The target was a PemK-like protein from Sutterellaceae.

Target sequence (residues named without a prefix): MTSDSTAKFEEPQLYDVWRMPFEYEDQPGVFKNRPVIVGGIDEESVEVFVLSIKVTSHPPRPNYFGEVPILDWKEAGLSKPSTARCSHIARLPKSFFEGQLKYGHLSQRDTSAIEKVLTELGYLL

Starting antibody Fv (heavy chain H: and light chain L:, each numbered sequentially): VH: QVQLVESGGGVAQPGRSLRLSCAASGFTLGYRVMHWVRQAPGKGLEWVAGILPSSSITYYTDSVKGRFTISRDNSRSTLYLDINSLRAEDTAVYYCARQPSLINPSSFDLWGLGTLVTVSS VL: DIQVTQSPSSLSAFVGDRVTITCRASQGIGNYLNWYQQKPGRAPKLLISSGSNLQRGVPSRFTASGSGTHFTLTISSLQPEDFATYYCQQTYDPSNLAFGGGTKVDIK

Predicted structure:
């Protein structure tokens, strides 16, 4: 990267963690950066899951399908414990990643946990 | 161009083993769920096995469990099927098939041309 | 295990005819059914996914309908290039992605 005088945007890879802007639901035109996991890639688009901050003061909620705690959040480049909401998928053009920040990549065990939940939700196999 | 090319088929005696390979080009194999499907001569399609992108989970049809192993080497863009303890009923053309991106139902949108395995009794 | 049964096993028709192929599942499978076309000596081709979603590049004369246990593939005006065998596939149980037995379509 540093040897390339015309440095190009880094293309997202499966199970990368990126920072992406999302519009506030109740404030049109106002964006908030959120960490996302790249869950799928095809020729034109990228499917992502939005991460949320782990609520450490409450017991696990038994009816939250599709939630996966990210155990190796530091390795993934996150600053706080986080939970992936795999049932909430956004499909973005690949070009939307131009100029965005990559935090890192999931560990093997967190990748396996994500794939297990995606299978249970019917998105894989 | 986007394609799948199978190899490693041939004639084998019962009880022997073969490794089938499927080379992917024009797309990133490691991003996709991949499958093997077989077709005995003059018969219909039979799904055999599937494998997730990280190889964390594999699935097999009941008739091949314990004998067949699906695997992948994403760095070499190659899918494998190890067929052990061959039986006459394993005689078929074996196809590799690609599942669409993450949020599509299990369907097979890209197929290879197949490789023939013949088990002579 | 979910069984899928196709009918008829074969048919012949003239160019321009409307052709209907049926797939029945042994239990309710919602809309989790795909349709494939296979020409002799070639790999299968996905025509329709999830009960009714026509794939890119598939002619609009192909349509599919049904849910639950009874599904149909219809070719509204049969063409010479439609000579093939057609397969349905259930995907409700992702651990056993079973295909139907196939329907061979011959053009008179």
């Amino acid at each position: 990267m540093t040897s390339d005088s015309t440095a190009k945007f880094e293309e997202p890879q499966l199970y990368d963690v990126w920072r992406m802007p999302f519009e506030y639901e109740d404030q049109p035109g106002v964006f908030k950066n959120r960490p996302v996991i790249v869950g799928g890639i095809d020729e034109e688009s990228v499917e992502v899951f939005v991460l949320s901050i782990k609520v450490t003061s409450h017991p696990p909620r038994p009816n939250y399908f599709g939630e996966v705690p990210i155990l190796d959040w530091k390795e993934a480049g996150l600053s706080k414990p986080s939970t992936a909401r795999c049932s909430h998928i956004a499909r973005l053009p690949k070009s939307f990643f131009e100029g965005q920040l990559k935090y890192g990549h999931l560990s093997q065990r967190d990748t396996s946990a994500i794939e297990k939940v995606l299978t249970e939700l019917g998105y894989l196999l | 161009q986007v394609q799948l090319v199978e190899s490693g088929g041939g004639v084998a005696q019962p009880g022997r083993s073969l490794r089938l390979s499927c080379a992917a080009s024009g797309f990133t194999l490691g991003y996709r769920v991949m499958h093997w499907v077989r077709q005995a001569p003059g018969k219909g399609l039979e799904w055999v096995a599937g494998i997730l992108p990280s190889s964390s989970i594999t699935y097999y049809t009941d008739s091949v469990k314990g004998r067949f192993t699906i695997s992948r080497d994403n760095s070499r863009s190659t899918l494998y099927l190890d067929i052990n303890s061959l039986r006459a009923e394993d005689t078929a053309v074996y196809y590799c098939a690609r599942q669409p991106s993450l949020i599509n139902p299990s369907s097979f949108d890209l197929w290879g041309l197949g490789t023939l395995v013949t088990v002579s009794s | 295990d979910i069984q899928v049964t196709q009918s008829p096993s074969s048919l012949s028709a003239f160019v321009g005819d409307r052709v209907t192929i049926t797939c029945r599942a042994s239990q309710g499978i919602g809309n989790y059914l795909n349709w494939y076309q296979q020409k002799p000596g070639r790999a299968p081709k996905l025509l329709i996914s999830s009960g009714s979603n026509l794939q890119r590049g598939v002619p609009s004369r192909f349509t599919a309908s049904g849910s639950g246990t009874h599904f149909t593939l219809t070719i509204s005006s049969l063409q010479p290039e439609d000579f093939a065998t057609y397969y349905c596939q259930q995907t409700y149980d992702p651990s056993n992605l079973a295909f139907g037995g196939g329907t061979k379509v011959d053009i008179k």

Every structure and every effect on binding described here was computed, and none was measured.

## Mutant 1

For H:P53H + H:L102S, the predicted binding outlook was strongly negative. In the starting design, the first template, H:P53 in CDR-H2 rested against L14, while H:L102 in CDR-H3 lay across G39, G40, E47, F49, Y123 and L124. The mutant could not be placed reliably. Serine probably left that largely nonpolar patch uncovered, although the bulkier histidine may also have contributed.

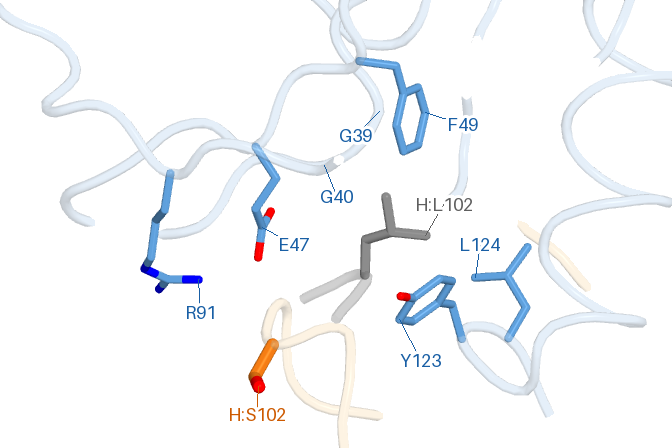
H:L102S, laid onto the template's pose near G39, G40, F49 and Y123, with the old side chain gray, the new one orange and target residues blue. In every panel, a dashed line is a polar contact in that particular model; only those that persist from model to model count as bonds in the text.

## Mutant 2

The short version for H:Y31F + H:L52R was much worse predicted binding. H:Y31 in CDR-H1 had contacted Q13, L14 and I41, and H:L52 in CDR-H2 had contacted E115, L124 and L125. No dependable complex emerged. Putting a charge beside two target leucines seemed more disruptive than removing a hydroxyl, but the replacements were not tested separately.

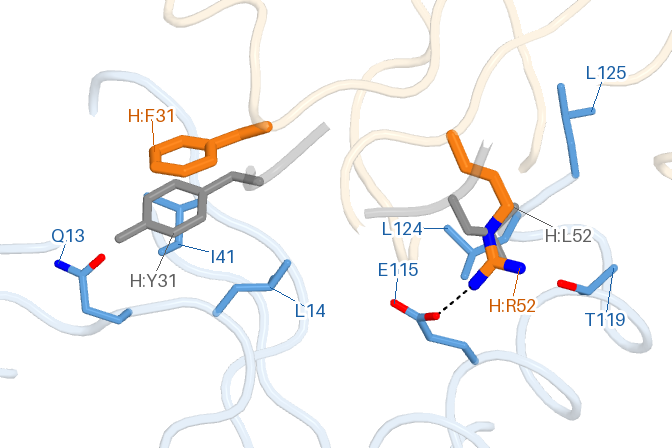
H:L52R and H:Y31F with Q13, L14, I41, E115, L124 and L125.

## Mutant 3

With H:S106R + L:L97W introduced, binding was predicted to improve greatly. H:S106 in CDR-H3 had hydrogen-bonded to the backbone of L125, the target's last residue, which L:L97 in CDR-L3 only grazed. Both larger side chains now pressed against L125, while H:L102 lost Y123 and H:I103 lost E47. Enclosing the terminal leucine plausibly outweighed those losses. This mutant became the template.

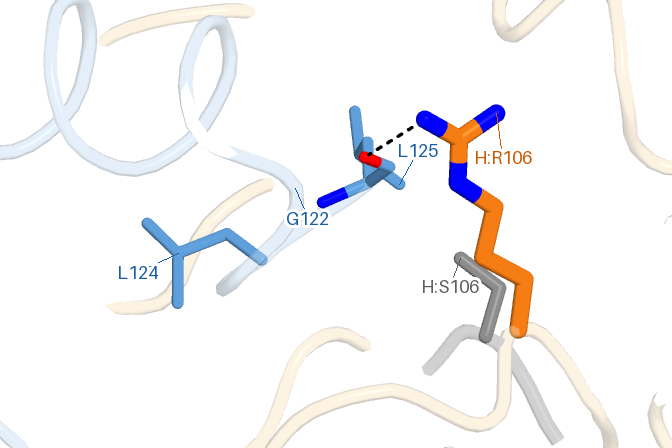
H:S106R with G122, L124 and L125.

## Mutant 4

Judged against the template, H:T28D + H:S54P had a far looser predicted hold. H:T28 in CDR-H1 had hydrogen-bonded to E43 and H:S54 in CDR-H2 to E115, each through backbone and side chain. The mutant's position was uncertain, but chemistry suggested two problems: aspartate could repel E43, and proline has neither a backbone NH nor a hydroxyl to offer E115.

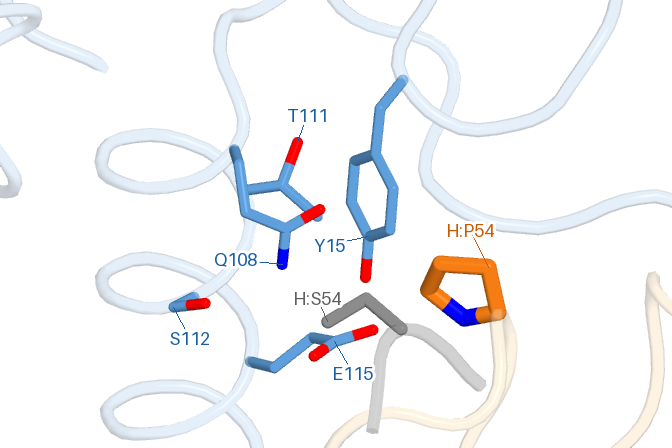
H:S54P with Y15, Q108, T111, S112 and E115.

## Mutant 5

H:S54T + H:S101G performed worse than the template in the prediction. Threonine kept the hydrogen bonds to E115 and added contact with Y15 and T111, whereas glycine gave up the bond from H:S101 in CDR-H3 to the I41 backbone. That loss was the more visible cost, although a penalty from threonine's branching could not be excluded.

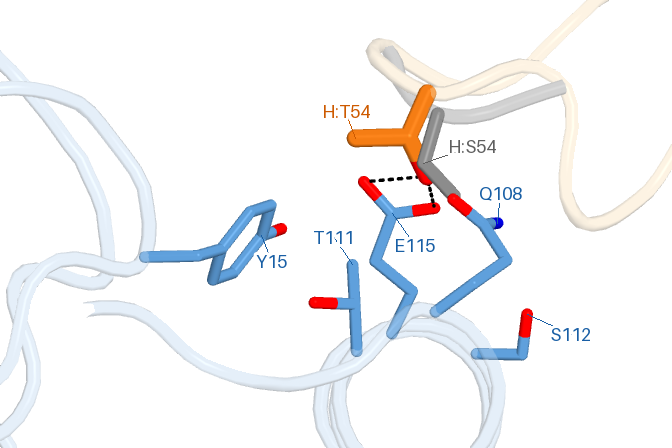
H:S54T with Y15, T111 and E115.

## Mutant 6

H:F27A + H:S54P was evaluated for binding, and the computed call was strongly unfavorable. H:F27 had only brushed E43, while H:S54 had bonded to E115. No trustworthy arrangement was found for the mutant. A second large loss with proline at H:54 cast suspicion on it, though removing the phenylalanine ring might also have loosened CDR-H1.

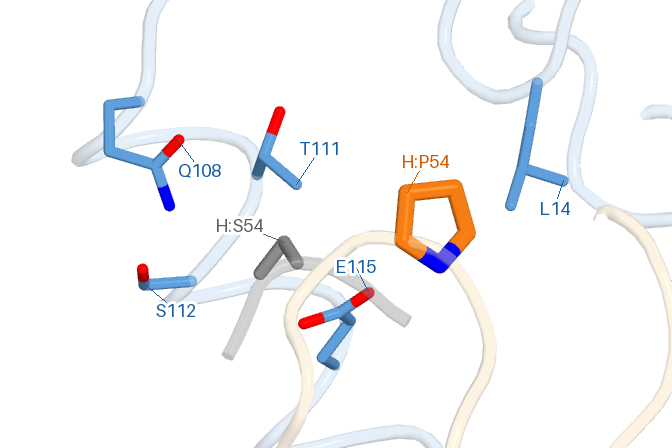
H:S54P with L14, Q108, T111, S112 and E115.

## Mutant 7

For H:S54D + H:S55N, the predicted binding outlook was negative. H:D54 bonded to S112 instead of E115 and left its negative charge near that glutamate. H:S56 lost both S112 and E115, and position H:55 remained unengaged. Repulsion probably unsettled CDR-H2, despite new contacts elsewhere from H:V2 and H:R32.

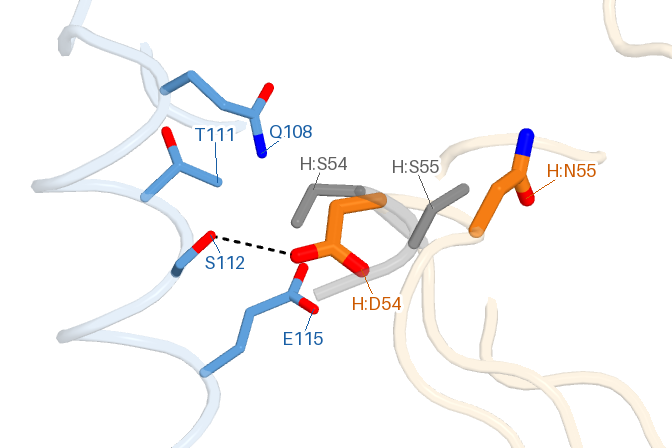
H:S54D and H:S55N with Q108, T111, S112 and E115.

## Mutant 8

The short version for H:I103P + L:Y32R was better predicted binding. H:I103 in CDR-H3 had only skimmed R91, but proline settled against F49, and neighboring H:L102 regained Y123. Neither tyrosine nor arginine at L:32 in CDR-L1 made lasting contact. Proline may have shaped CDR-H3 to suit the aromatic patch, although an indirect effect of the added charge remained possible. Both replacements entered the template.

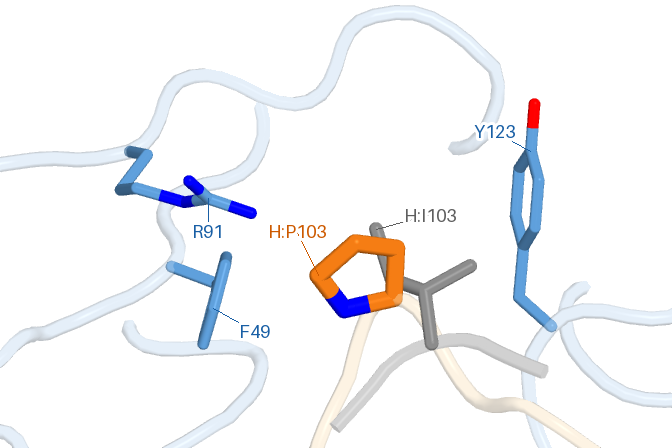
H:I103P with F49, R91 and Y123.

## Mutant 9

With H:L102K + L:W97L introduced, binding was expected to weaken. H:L102 had covered G39, G40, F49 and Y123, whereas lysine made only glancing contact with D42, E44 and Y123. Restoring leucine at L:97 gave up close packing with L125, and H:R98 lost its salt bridge to E44. Both replacements reduced nonpolar contact, so either could have caused the decline.

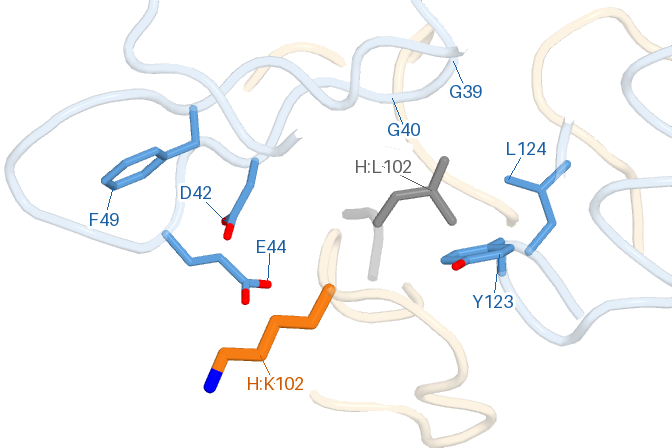
H:L102K with G39, G40, D42, E44, F49 and Y123.

## Mutant 10

Judged against the template, H:T28K + H:Y31L had a looser modelled hold. Lysine kept the backbone hydrogen bond to E43 and lay against it, but lost threonine's side-chain bond and formed no salt bridge. Leucine retained I41 and E43 without reaching L14 as tyrosine had. Bringing in an opposite charge apparently did not repay these CDR-H1 losses.

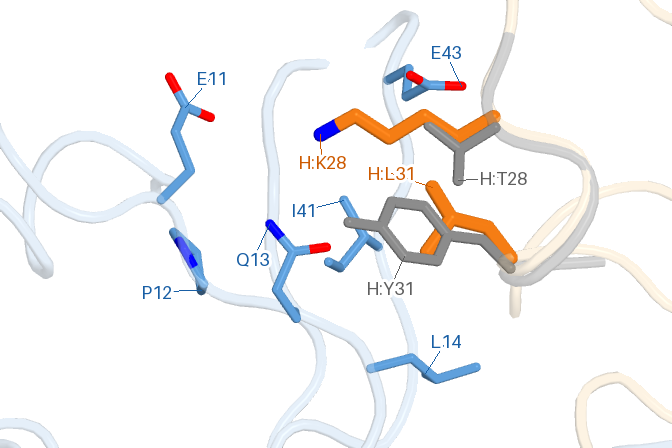
H:Y31L and H:T28K with Q13, L14, I41 and E43.

## Mutant 11

H:V33T + L:P94V performed on par with the template in the prediction. At H:33 in CDR-H1, packing against L124 and L125 gave way to a hydrogen bond with the L124 backbone. Valine at L:94 in CDR-L3 met L125 just as proline had. Elsewhere, H:P53 gained L124 and L:R56 formed a salt bridge with E44. Gains and losses seemed to cancel, and the template was unchanged.

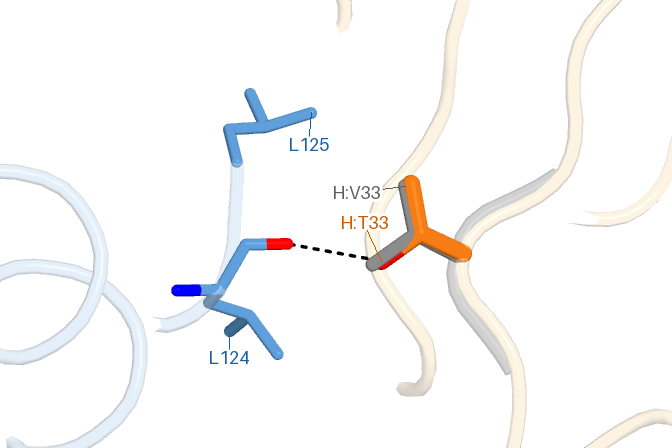
H:V33T with L124 and L125.

## Mutant 12

H:R32H + H:S56G was evaluated for binding, and the computed call was favorable. The replaced residues' own contacts did not explain this: histidine lost arginine's faint contact with I41 and D42, and glycine lost serine's packing with S112 and bond to E115. Nearby, H:P53 moved from L14 to L124, and H:S54 exchanged its side-chain bond to E115 for contact with Y15 and a backbone bond to Q108. Glycine's flexibility may have let CDR-H2 reseat itself, but its effect was not isolated. This mutant became the template.

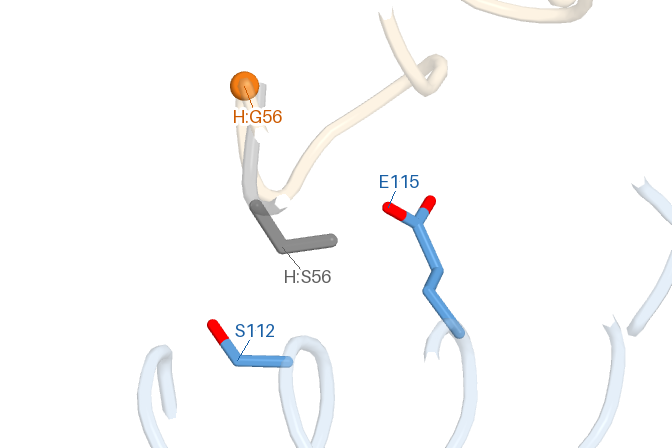
H:S56G with S112 and E115.

## Mutant 13

For H:T28S + H:P103T, the predicted binding outlook was neutral. Serine lost the bonds that H:T28 had made to E43. Threonine at H:103 left F49 but hydrogen-bonded to E47 and touched I89, perhaps compensating for that loss. Neither replacement was carried forward.

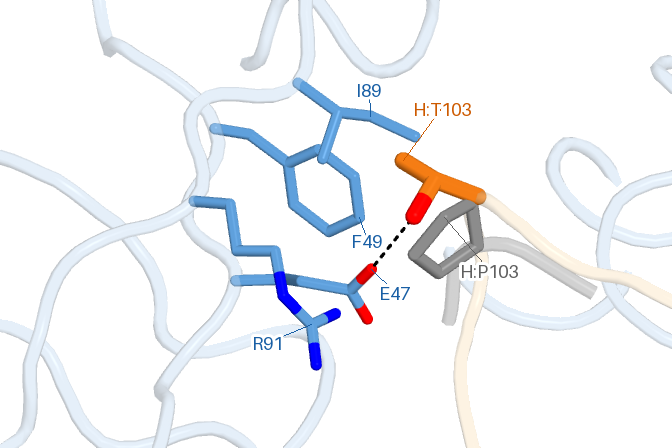
H:P103T with E47, F49, I89 and R91.

## Mutant 14

The short version for H:Q99G + H:R106S was worse predicted binding. In CDR-H3, H:Q99 had bonded to the L124 backbone, while H:R106 had both bonded to the L125 backbone and leaned against that residue. Neither smaller residue engaged the target steadily, and H:L52 also lost L124. This again suggested that gripping the target's C-terminus mattered, without showing which replacement cost more.

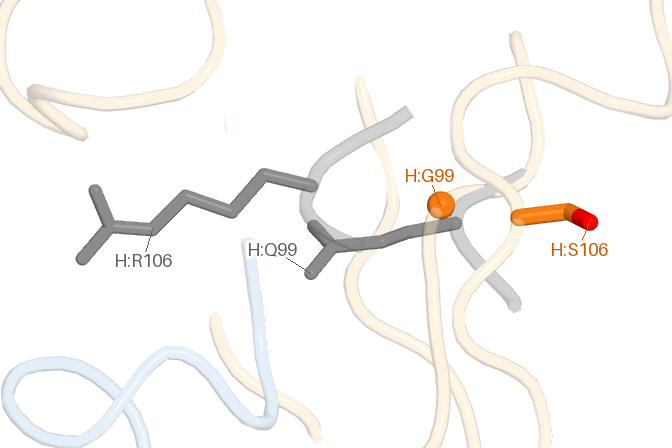
H:R106S and H:Q99G, with the template laid onto the mutant's pose and no target residue near enough to draw.

## Mutant 15

With H:P53R + H:S55T introduced, binding was predicted to weaken greatly. H:P53 had rested against E115 and L124. Arginine reached L14 and L124, bonded to Y15 and the G39 backbone, and formed a salt bridge with E115. However, H:S55, which by now touched S112 and bonded to E115, lost those contacts as threonine, and H:L52 lost E115. The larger residues may have displaced a closely fitted loop, or burying arginine may have cost more than its contacts returned.

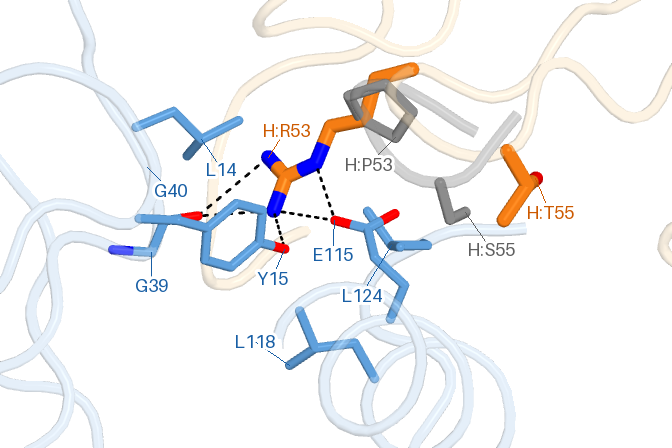
H:P53R and H:S55T with L14, Y15, G39, E115 and L124.

## Mutant 16

Judged against the template, H:L102I + H:P103A had a predicted hold that was neither firmer nor looser. Isoleucine kept G39 and F49 and exchanged G40 and Y123 for E47 and I89. Alanine lost proline's contact with F49, but both new residues bonded to E47 through their backbones. Unlike serine or lysine, isoleucine kept H:102 nonpolar, which probably helped it to be tolerated. The template stayed as it was.

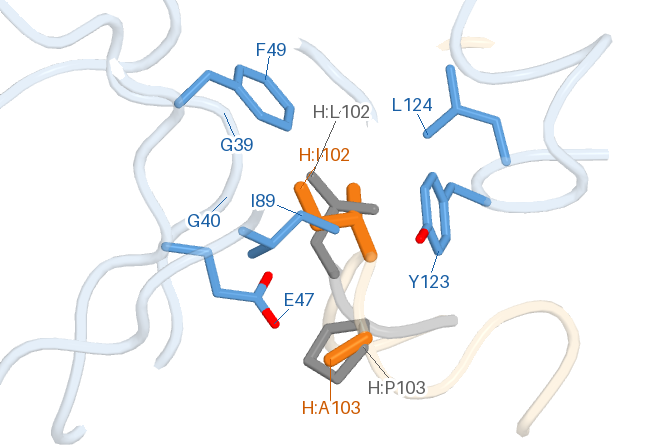
H:L102I and H:P103A with G39, E47, F49, I89 and Y123.

## The resulting design

The best design was mutant 12, predicted to bind far better than the start. It carried H:R32H + H:S56G + H:I103P + H:S106R + L:Y32R + L:L97W.

Final sequence: VH: QVQLVESGGGVAQPGRSLRLSCAASGFTLGYHVMHWVRQAPGKGLEWVAGILPSSGITYYTDSVKGRFTISRDNSRSTLYLDINSLRAEDTAVYYCARQPSLPNPRSFDLWGLGTLVTVSS VL: DIQVTQSPSSLSAFVGDRVTITCRASQGIGNRLNWYQQKPGRAPKLLISSGSNLQRGVPSRFTASGSGTHFTLTISSLQPEDFATYYCQQTYDPSNWAFGGGTKVDIK

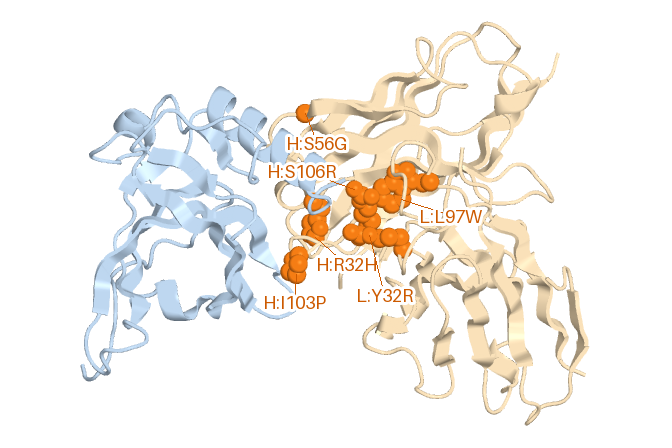
The final complex, with the target pale blue, the binder pale orange and the side chains that differ from the start as orange spheres.

## What the target wanted

The predictions favored a binder that enclosed the target's C-terminal leucines. In the final complex, H:V33, H:L52 and H:P53 met L124, while H:L52, H:Y59, L:P94 and L:W97 surrounded L125. The polar side chains of H:Q99, H:N104 and H:R106 bonded to the backbone of this tail. Large residues at H:106 and L:97 were favored together, and mutants that shrank either fared worse.

The patch around G39 and F49 favored an aliphatic residue at H:102, either leucine or isoleucine, while H:103 tolerated proline, threonine or alanine. Against the helix bearing E115, the favored CDR-H2 was compact, with proline at H:53, hydrogen-bonding serines at H:54 and H:55, and glycine at H:56. Around I41 to E44, the interface used the aromatic H:Y31, hydroxyls at H:28 and H:101, and the positive charge of H:R98.

Because replacements came in pairs, warnings about single positions remained inferences. With that limit, the predictions argued against acidic residues facing E43 or E115, proline at H:54, bulky residues at H:53, arginine at H:52, and polar or charged side chains at H:102.